A tryptophan on a β-strand, with an arginine and a loop proline nearby, marked the binding site on this target, a Deinococcus toxin of the type II toxin-antitoxin PemK/MazF family. The binder was a nanobody, numbered here sequentially along its chain. All structures and binding outcomes were predicted by computer, and none was measured.

Target: MTRGKAYPRGAVVLVDLDPSTGSEQGRKRPCIVLSDMKTVRTSGSRPLYFIVPLTTANKLTGPLAPQLKARPGGLPADSTALIMHARAIDPARIVRQWGTVDAQDVATLQAALRVLAEG

Starting binder: QVQLVESGGGLVQPGGSLRLSCAASGFTEDVFSFAWFRQAPGKEREGVSWLLIFFGLATYVDSVKDRFTISRHNANNTVYLQMNMLKPEDTAIYYCAAAWDFWGPNGRSNHTYWGQGTQVTVSS

In silico complex, binder last:
């Protein structure tokens, strides 16, 4: 059962990750949705979204820092995916969608998550 | 009601500097990007610089790179374009713009708000 907006796997979204932590101002960050609504479940039927945050600020390298290219309709800027910071979030934290990455970018991110999980 | 009001244009000698300001008001949602565009006489309006707020990224067309700087002052919701080393070919009407979706050198937006423009003339 969907409760308002649905965000497909590959959606490029703005997420409010932590409005009340430490130094505290809210921190909204671009992310990519990797969950599929059909596979994400919680007790009480409220779906959570699994997301990977993006950055343009640092040059990180390696299998847990995939590089993704900007494309019309997808990412607005060349970005690094922060696989180590992937997390589940409440859909209420998703502010809006800007685009959708293609299946190849999704596969790249999935492969990086597999590296994280398997070693 | 979204409003963008540019100021700071004028007449300046080659090599001089100007700072354009764009006061932004009336936004009820987060603005995704700000941009400066310009239109020289007889030419199409062209993008100059873009500020992608949530990516922390400023970009520029090659012709103004290292001479122009886009920035934003959070406290008063104002976007600036600092223009240094001005050349006669920089003469144009400069427009501030804001958008709710992707906007950059490689993309266009259909949800864009525009200011009325401010004239910049670089002449000896």
């Amino acid at each position: 059962m969907t409760r308002g907006k649905a965000y497909p796997r590959g959606a490029v979204v703005l997420v409010d990750l932590d409005p009340s932590t430490g130094s505290e101002q809210g921190r909204k960050r671009p992310c990519i949705v990797l969950s599929d609504m059909k596979t994400v479940r919680t007790s009480g039927s409220r779906p959570l979204y699994f997301i990977v945050p993006l950055t343009t600020a640092n040059k990180l390298t390696g299998p847990l820092a995939p590089q993704l290219k900007a494309r019309p309709g997808g990412l607005p800027a060349d970005s690094t995916a922060l696989i180590m910071h992937a997390r589940a979030i409440d859909p209420a934290r998703i502010v809006r969608q800007w685009g959708t990455v293609d299946a190849q970018d999704v596969a790249t991110l999935q492969a990086a998550l597999r590296v994280l999980a398997e070693g | 009601q979204v409003q963008l009001v540019e100021s700071g244009g004028g007449l300046v000698q080659p090599g001089g500097s100007l700072r354009l300001s764009c006061a932004a008001s009336g936004f009820t949602e987060d603005v995704f990007s700000f941009a400066w565009f310009r239109q020289a006489p007889g030419k199409e309006r062209e993008g100059v610089s873009w500020l992608l707020i949530f990516f922390g990224l400023a970009t520029y067309v090659d012709s103004v790179k290292d001479r122009f700087t886009i920035s934003r002052h959070n406290a008063n919701n104002t976007v600036y374009l600092q223009m240094n080393m001005l050349k006669p070919e920089d003469t144009a009407i400069y427009y501030c713009a804001a958008a709710w979706d992707f906007w950059g050198p490689n993309g266009r937006s259909n949800h864009t708000y525009w200011g009325q423009g401010t004239q910049v003339t670089v002449s000896s």

The starting binder served as the initial parent sequence, and each candidate was compared with the parent it came from.

The first candidate was F32D+A58T+W100T+P105W. In CDR1, F32 had rested on target P76 and W98; in CDR3, W100 had a backbone hydrogen bond to target R96. A58 and P105 had no lasting contact. Predicted binding stayed put. D32 formed a salt bridge with R96 and a hydrogen bond to W98, perhaps offsetting its lost P76 contact. T100 kept the backbone bond, and the parent sequence stood.

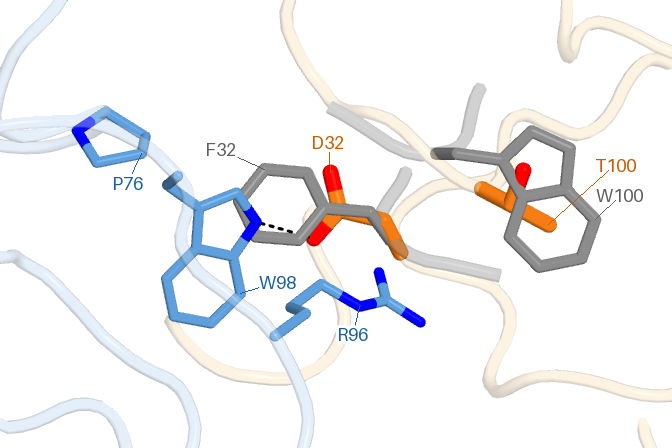
F32D and W100T near target P76, R96 and W98, with old side chains gray, new ones orange and target residues blue. The close-ups each come from a single predicted structure, whose polar contacts are dashed; the text counts only contacts that most of the models share.

Next came L52I+F55E+F102L. In CDR2, F55 had lain against target P30, T56, P76, A77 and W98, with a backbone hydrogen bond to T56. L52 had grazed P76 and A77, and CDR3's F102 had leaned on P76. Introducing these decreased predicted affinity, and no reliable pose emerged. Glutamate probably suited F55's largely nonpolar surroundings poorly.

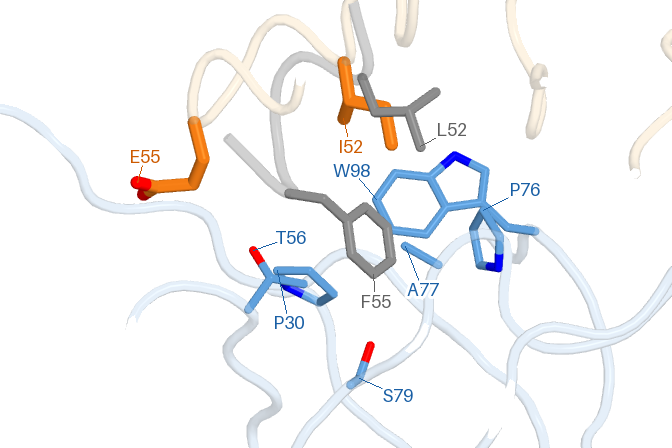
F55E and L52I overlaid on the parent's pose, near target P30, T56, P76 and W98.

L52E+F55I+F102M changed the same three residues around target P76. The predicted effect on affinity was detrimental, again with an uncertain pose. Isoleucine kept position 55 hydrophobic but lacked a broad ring, and E52 may have brought charge too near the proline.

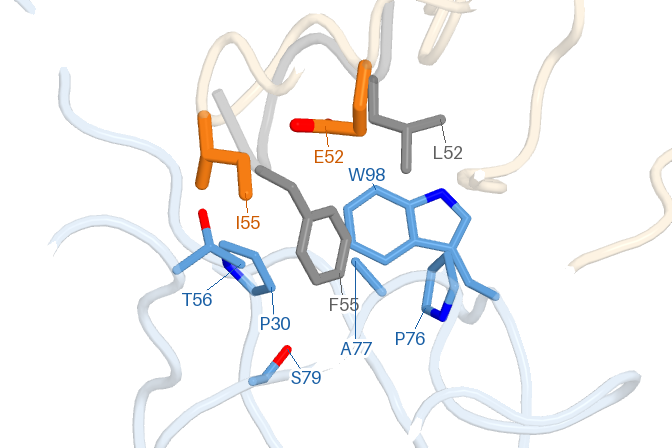
F55I and L52E overlaid on the parent's pose, near target P30, P76 and A77.

F32Y+F54Y+F102K replaced two rings that touched target P76, along with CDR2's F54, which sat against target L14, K28 and W98. With these swapped in, the binder was predicted to bind much like its parent, which was retained. Y54 kept the same partners and Y32 held W98, while K102 only brushed the target. The added hydroxyls seemed tolerable.

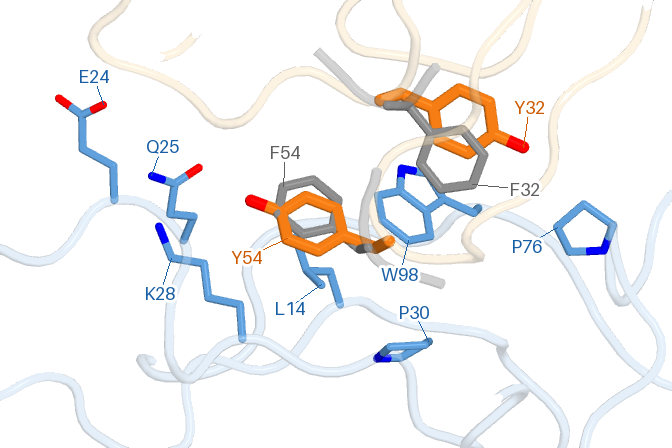
F54Y and F32Y near target L14, K28, P76 and W98.

F54L+F55Y+D101E altered both CDR2 phenylalanines, which shared target W98, and D101, which skimmed it. Under these substitutions, predicted affinity went down, and the binder could not be placed with confidence. Leucine may have covered too little of the L14 patch, or the tyrosine hydroxyl may have fitted badly.

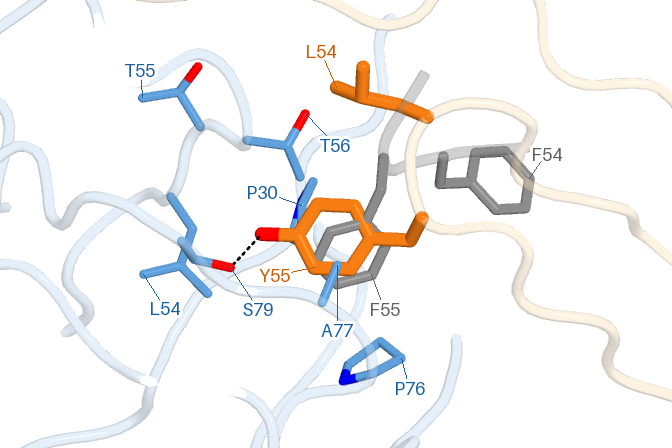
F55Y and F54L near target P30, T56, P76 and A77.

E29L+F55N+F102Y replaced E29, a salt-bridge partner of target R96, and the rings at 55 and 102 that met target P76. This variant's predicted affinity decreased, with no dependable pose. Losing a charge pair and a large nonpolar surface could each have contributed.

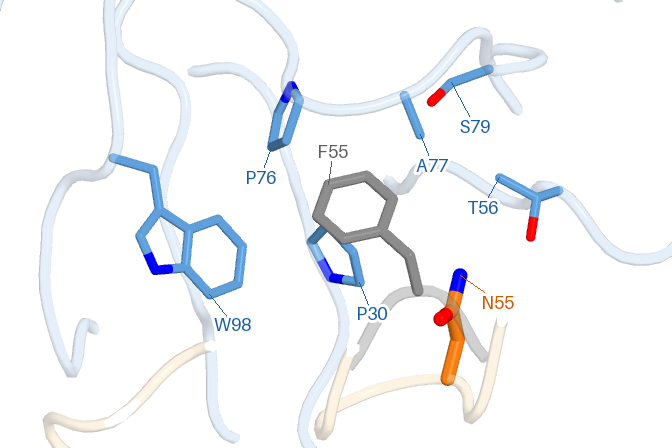
F55N overlaid on the parent's pose, near target P30, T56, P76 and W98.

F55L+W100D+N106I changed the ring beside target P30, the residue backbone-bonded to target R96, and N106, which grazed target P72. Predicted binding went down, and the pose was unresolved. Like isoleucine, leucine may have been a poor stand-in for the flat ring, though the CDR3 substitutions could have shared the blame.

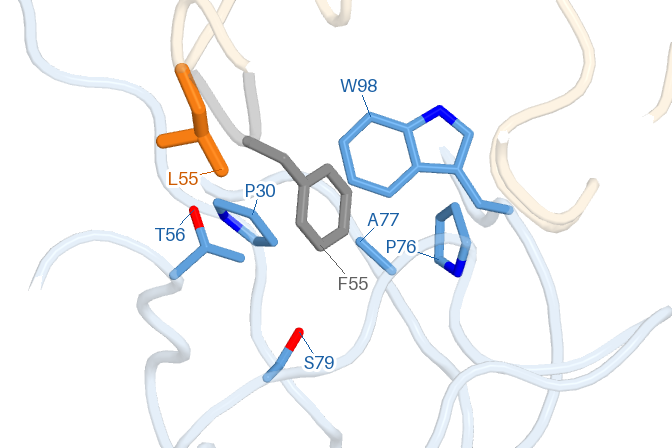
F55L overlaid on the parent's pose, near target P30, T56, P76 and W98.

In F32D+L57Y+W103R, F32 had contacted target P76 and W98, CDR2's L57 had just reached target A77, and W103 had no regular partner. Introducing these increased predicted affinity, making this the parent sequence. The pose shifted and W100 lost its backbone bond. D32 again engaged R96 and W98, Y57 settled against A77, and R103 made no steady contact. Since F32D had appeared earlier without a net gain, the larger Y57 or the shifted pose may have mattered.

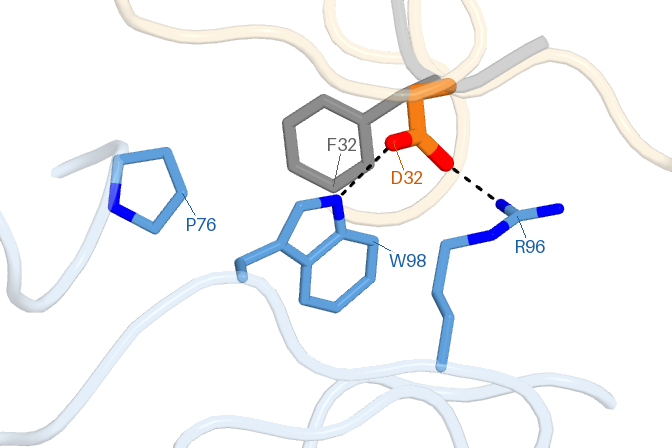
F32D near target P76, R96 and W98.

F102L+P105W+H111Y lay wholly in CDR3, where, of the three, only F102 had held the target, at P76. The predicted effect was strongly beneficial, and this became the parent. L102 reached both P76 and W98, W105 packed against P76 and hydrogen-bonded to its backbone, and Y111 stayed clear. Enclosing the proline probably helped. W105 had found no partner in the first candidate, so its role apparently depended on the surrounding sequence.

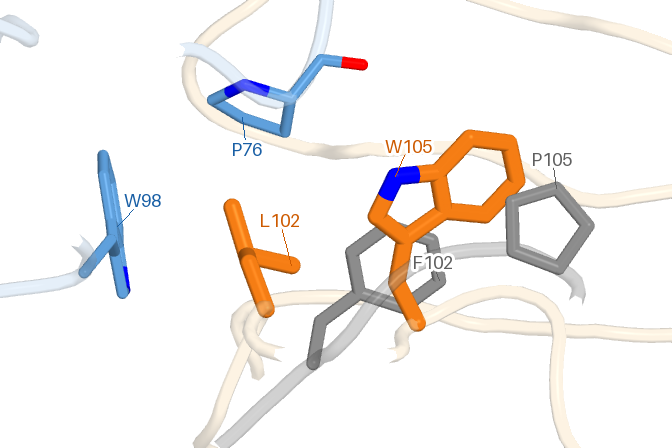
F102L and P105W near target P76 and W98.

Next was D30K+F55R+D101A. Binder D30 had paired with target K28 and backbone-bonded to R96, F55 still lay among target P30, T56, P76 and W98, and D101 skimmed W98. With these swapped in, the binder was predicted to be much weaker. It took a different pose, with K30 and A101 disengaged and R55 only brushing K28. Added positive charge probably clashed with the basic K28 and R96, compounding the loss of the ring.

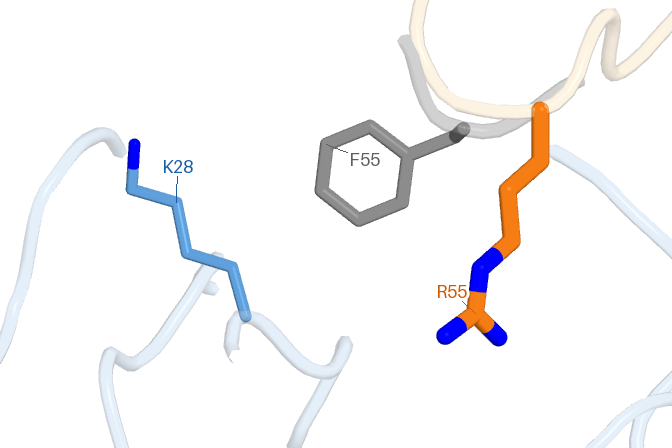
F55R near target K28, with the parent overlaid on the new pose.

L52F+F54V+W105F changed L52, by then resting on target P76, F54 on the target's L14 patch, and W105, bonded to the P76 backbone. Under these, predicted affinity fell sharply, without a trustworthy pose. Phenylalanine lacks tryptophan's hydrogen-bond donor, valine likely underfilled the patch, and F52 may have crowded the proline.

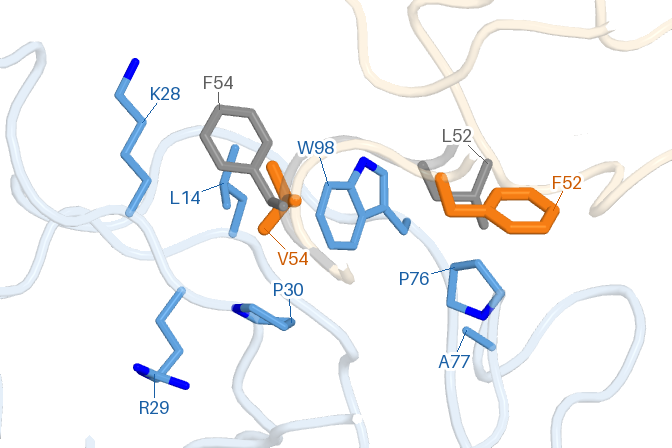
F54V and L52F near target L14, K28, P76 and W98.

D32E+F55P+G56A+L102K altered D32's link to target R96 and W98, F55's seat, binder G56 at the edge of target T56, and L102's hold on P76 and W98. The variant's predicted affinity decreased greatly, and its placement was uncertain. Proline removes both the aromatic ring and the backbone NH, which may have disrupted CDR2, while lysine is less suited than leucine to nonpolar packing.

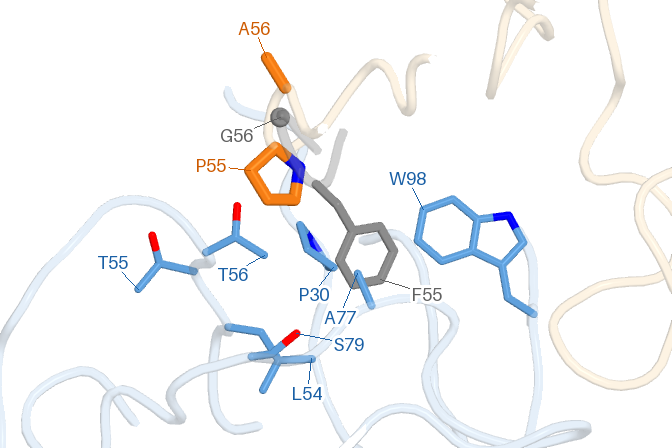
F55P and G56A overlaid on the parent's pose, near target P30, T56 and W98.

In F54Y+A58T+W100E+G107S, F54 had covered target L14, K28 and W98, W100 had only grazed R96, and the other two had no lasting contact. Predicted binding went up, and this became the parent. Y54 kept those partners, while T58, E100 and S107 did not engage. Binder D30 gave up its K28 pairing and backbone bond, forming a salt bridge with R96 instead. The contacts did not explain the gain.

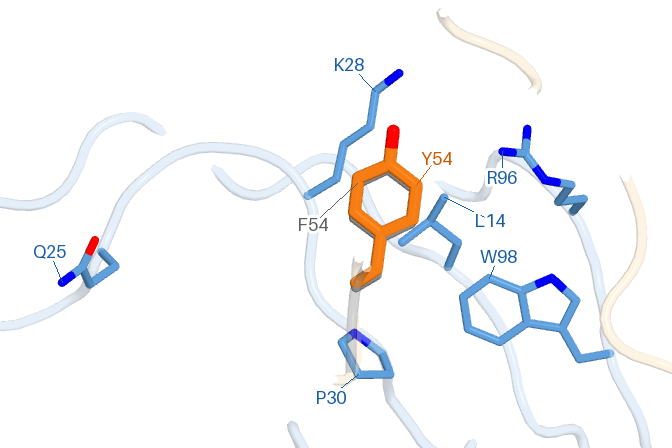
F54Y near target L14, K28 and W98.

E29D+D30S+S33A reworked CDR1, where E29 brushed target K28 and R96, D30 paired with R96, and S33 stood apart. Introducing them left predicted affinity about unchanged, so the parent remained. S30 only skimmed R96, while D29 gained a backbone hydrogen bond to it. D32 may have provided enough negative charge there.

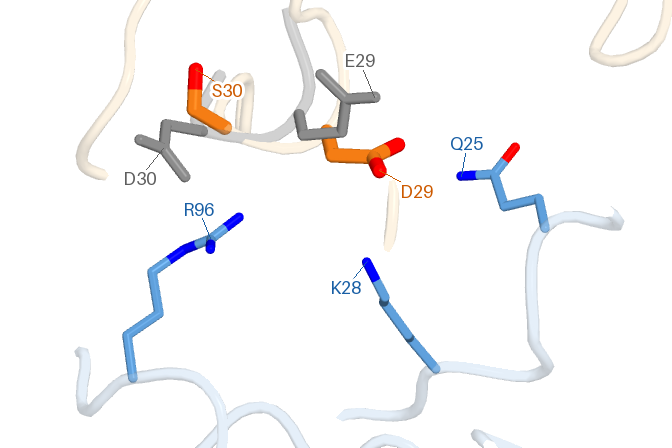
E29D and D30S near target K28 and R96.

F55Y+G56P+Y57S changed consecutive CDR2 residues: F55 in its seat beside target P30, G56 near target T56, and Y57 on target A77. The predicted effect was strongly detrimental. Y55 hydrogen-bonded to target S79 but lost W98, binder P56 made a backbone bond to T56, and S57 hardly reached A77. The new hydrogen bonds apparently did not repay the lost packing, and proline may have strained the loop.

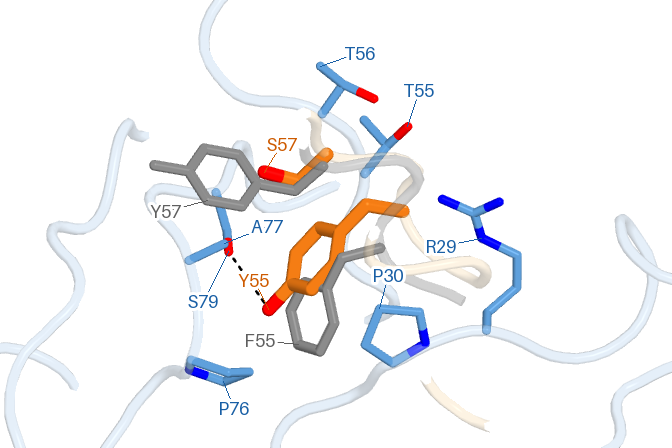
F55Y and Y57S near target P30, T56, A77 and S79.

D30S+V31I+S33A changed D30, paired with target R96, V31, which grazed it, and the unengaged S33. With these swapped in, predicted binding resembled that of the parent, which was kept. S30 and I31 only brushed R96, and W105 lost its packing against P76. The salt bridge from position 30 again seemed dispensable.

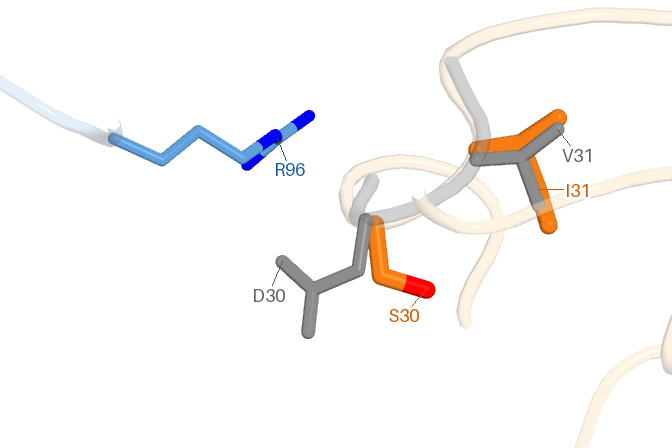
D30S and V31I near target R96.

The best design overall was F32D+F54Y+L57Y+A58T+W100E+F102L+W103R+P105W+G107S+H111Y. It was predicted to bind far better than the starting binder, with a confidently modelled interface in which R103 also rested on target W98.

Final binder: QVQLVESGGGLVQPGGSLRLSCAASGFTEDVDSFAWFRQAPGKEREGVSWLLIYFGYTTYVDSVKDRFTISRHNANNTVYLQMNMLKPEDTAIYYCAAAEDLRGWNSRSNYTYWGQGTQVTVSS

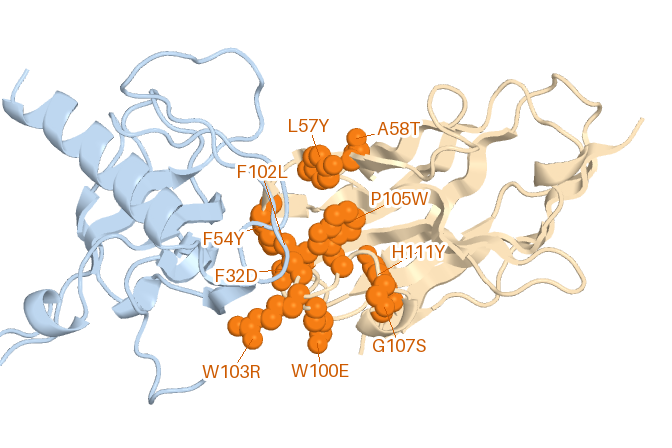
The whole final complex, with the target pale blue, the binder pale orange and side chains that differ from the start as orange spheres.

The predictions favored a binder that covered target W98 and P76 with nonpolar side chains and offered negative charge to R96. Phenylalanine at 55 looked central: every candidate that replaced it fared worse, even with tyrosine, although each carried other substitutions too. Position 54 suited phenylalanine or tyrosine against target L14, K28 and W98. The best design surrounded P76 with L52, L102 and the hydrogen-bonding W105, and laid Y57 on target A77. Its D32 linked target R96 and W98, whereas D30 could give way to serine. The predictions argued against replacing F55, shrinking 54 to an aliphatic side chain, placing proline at 55 or 56, and putting positive charge at 30 and 55, near target K28 and R96.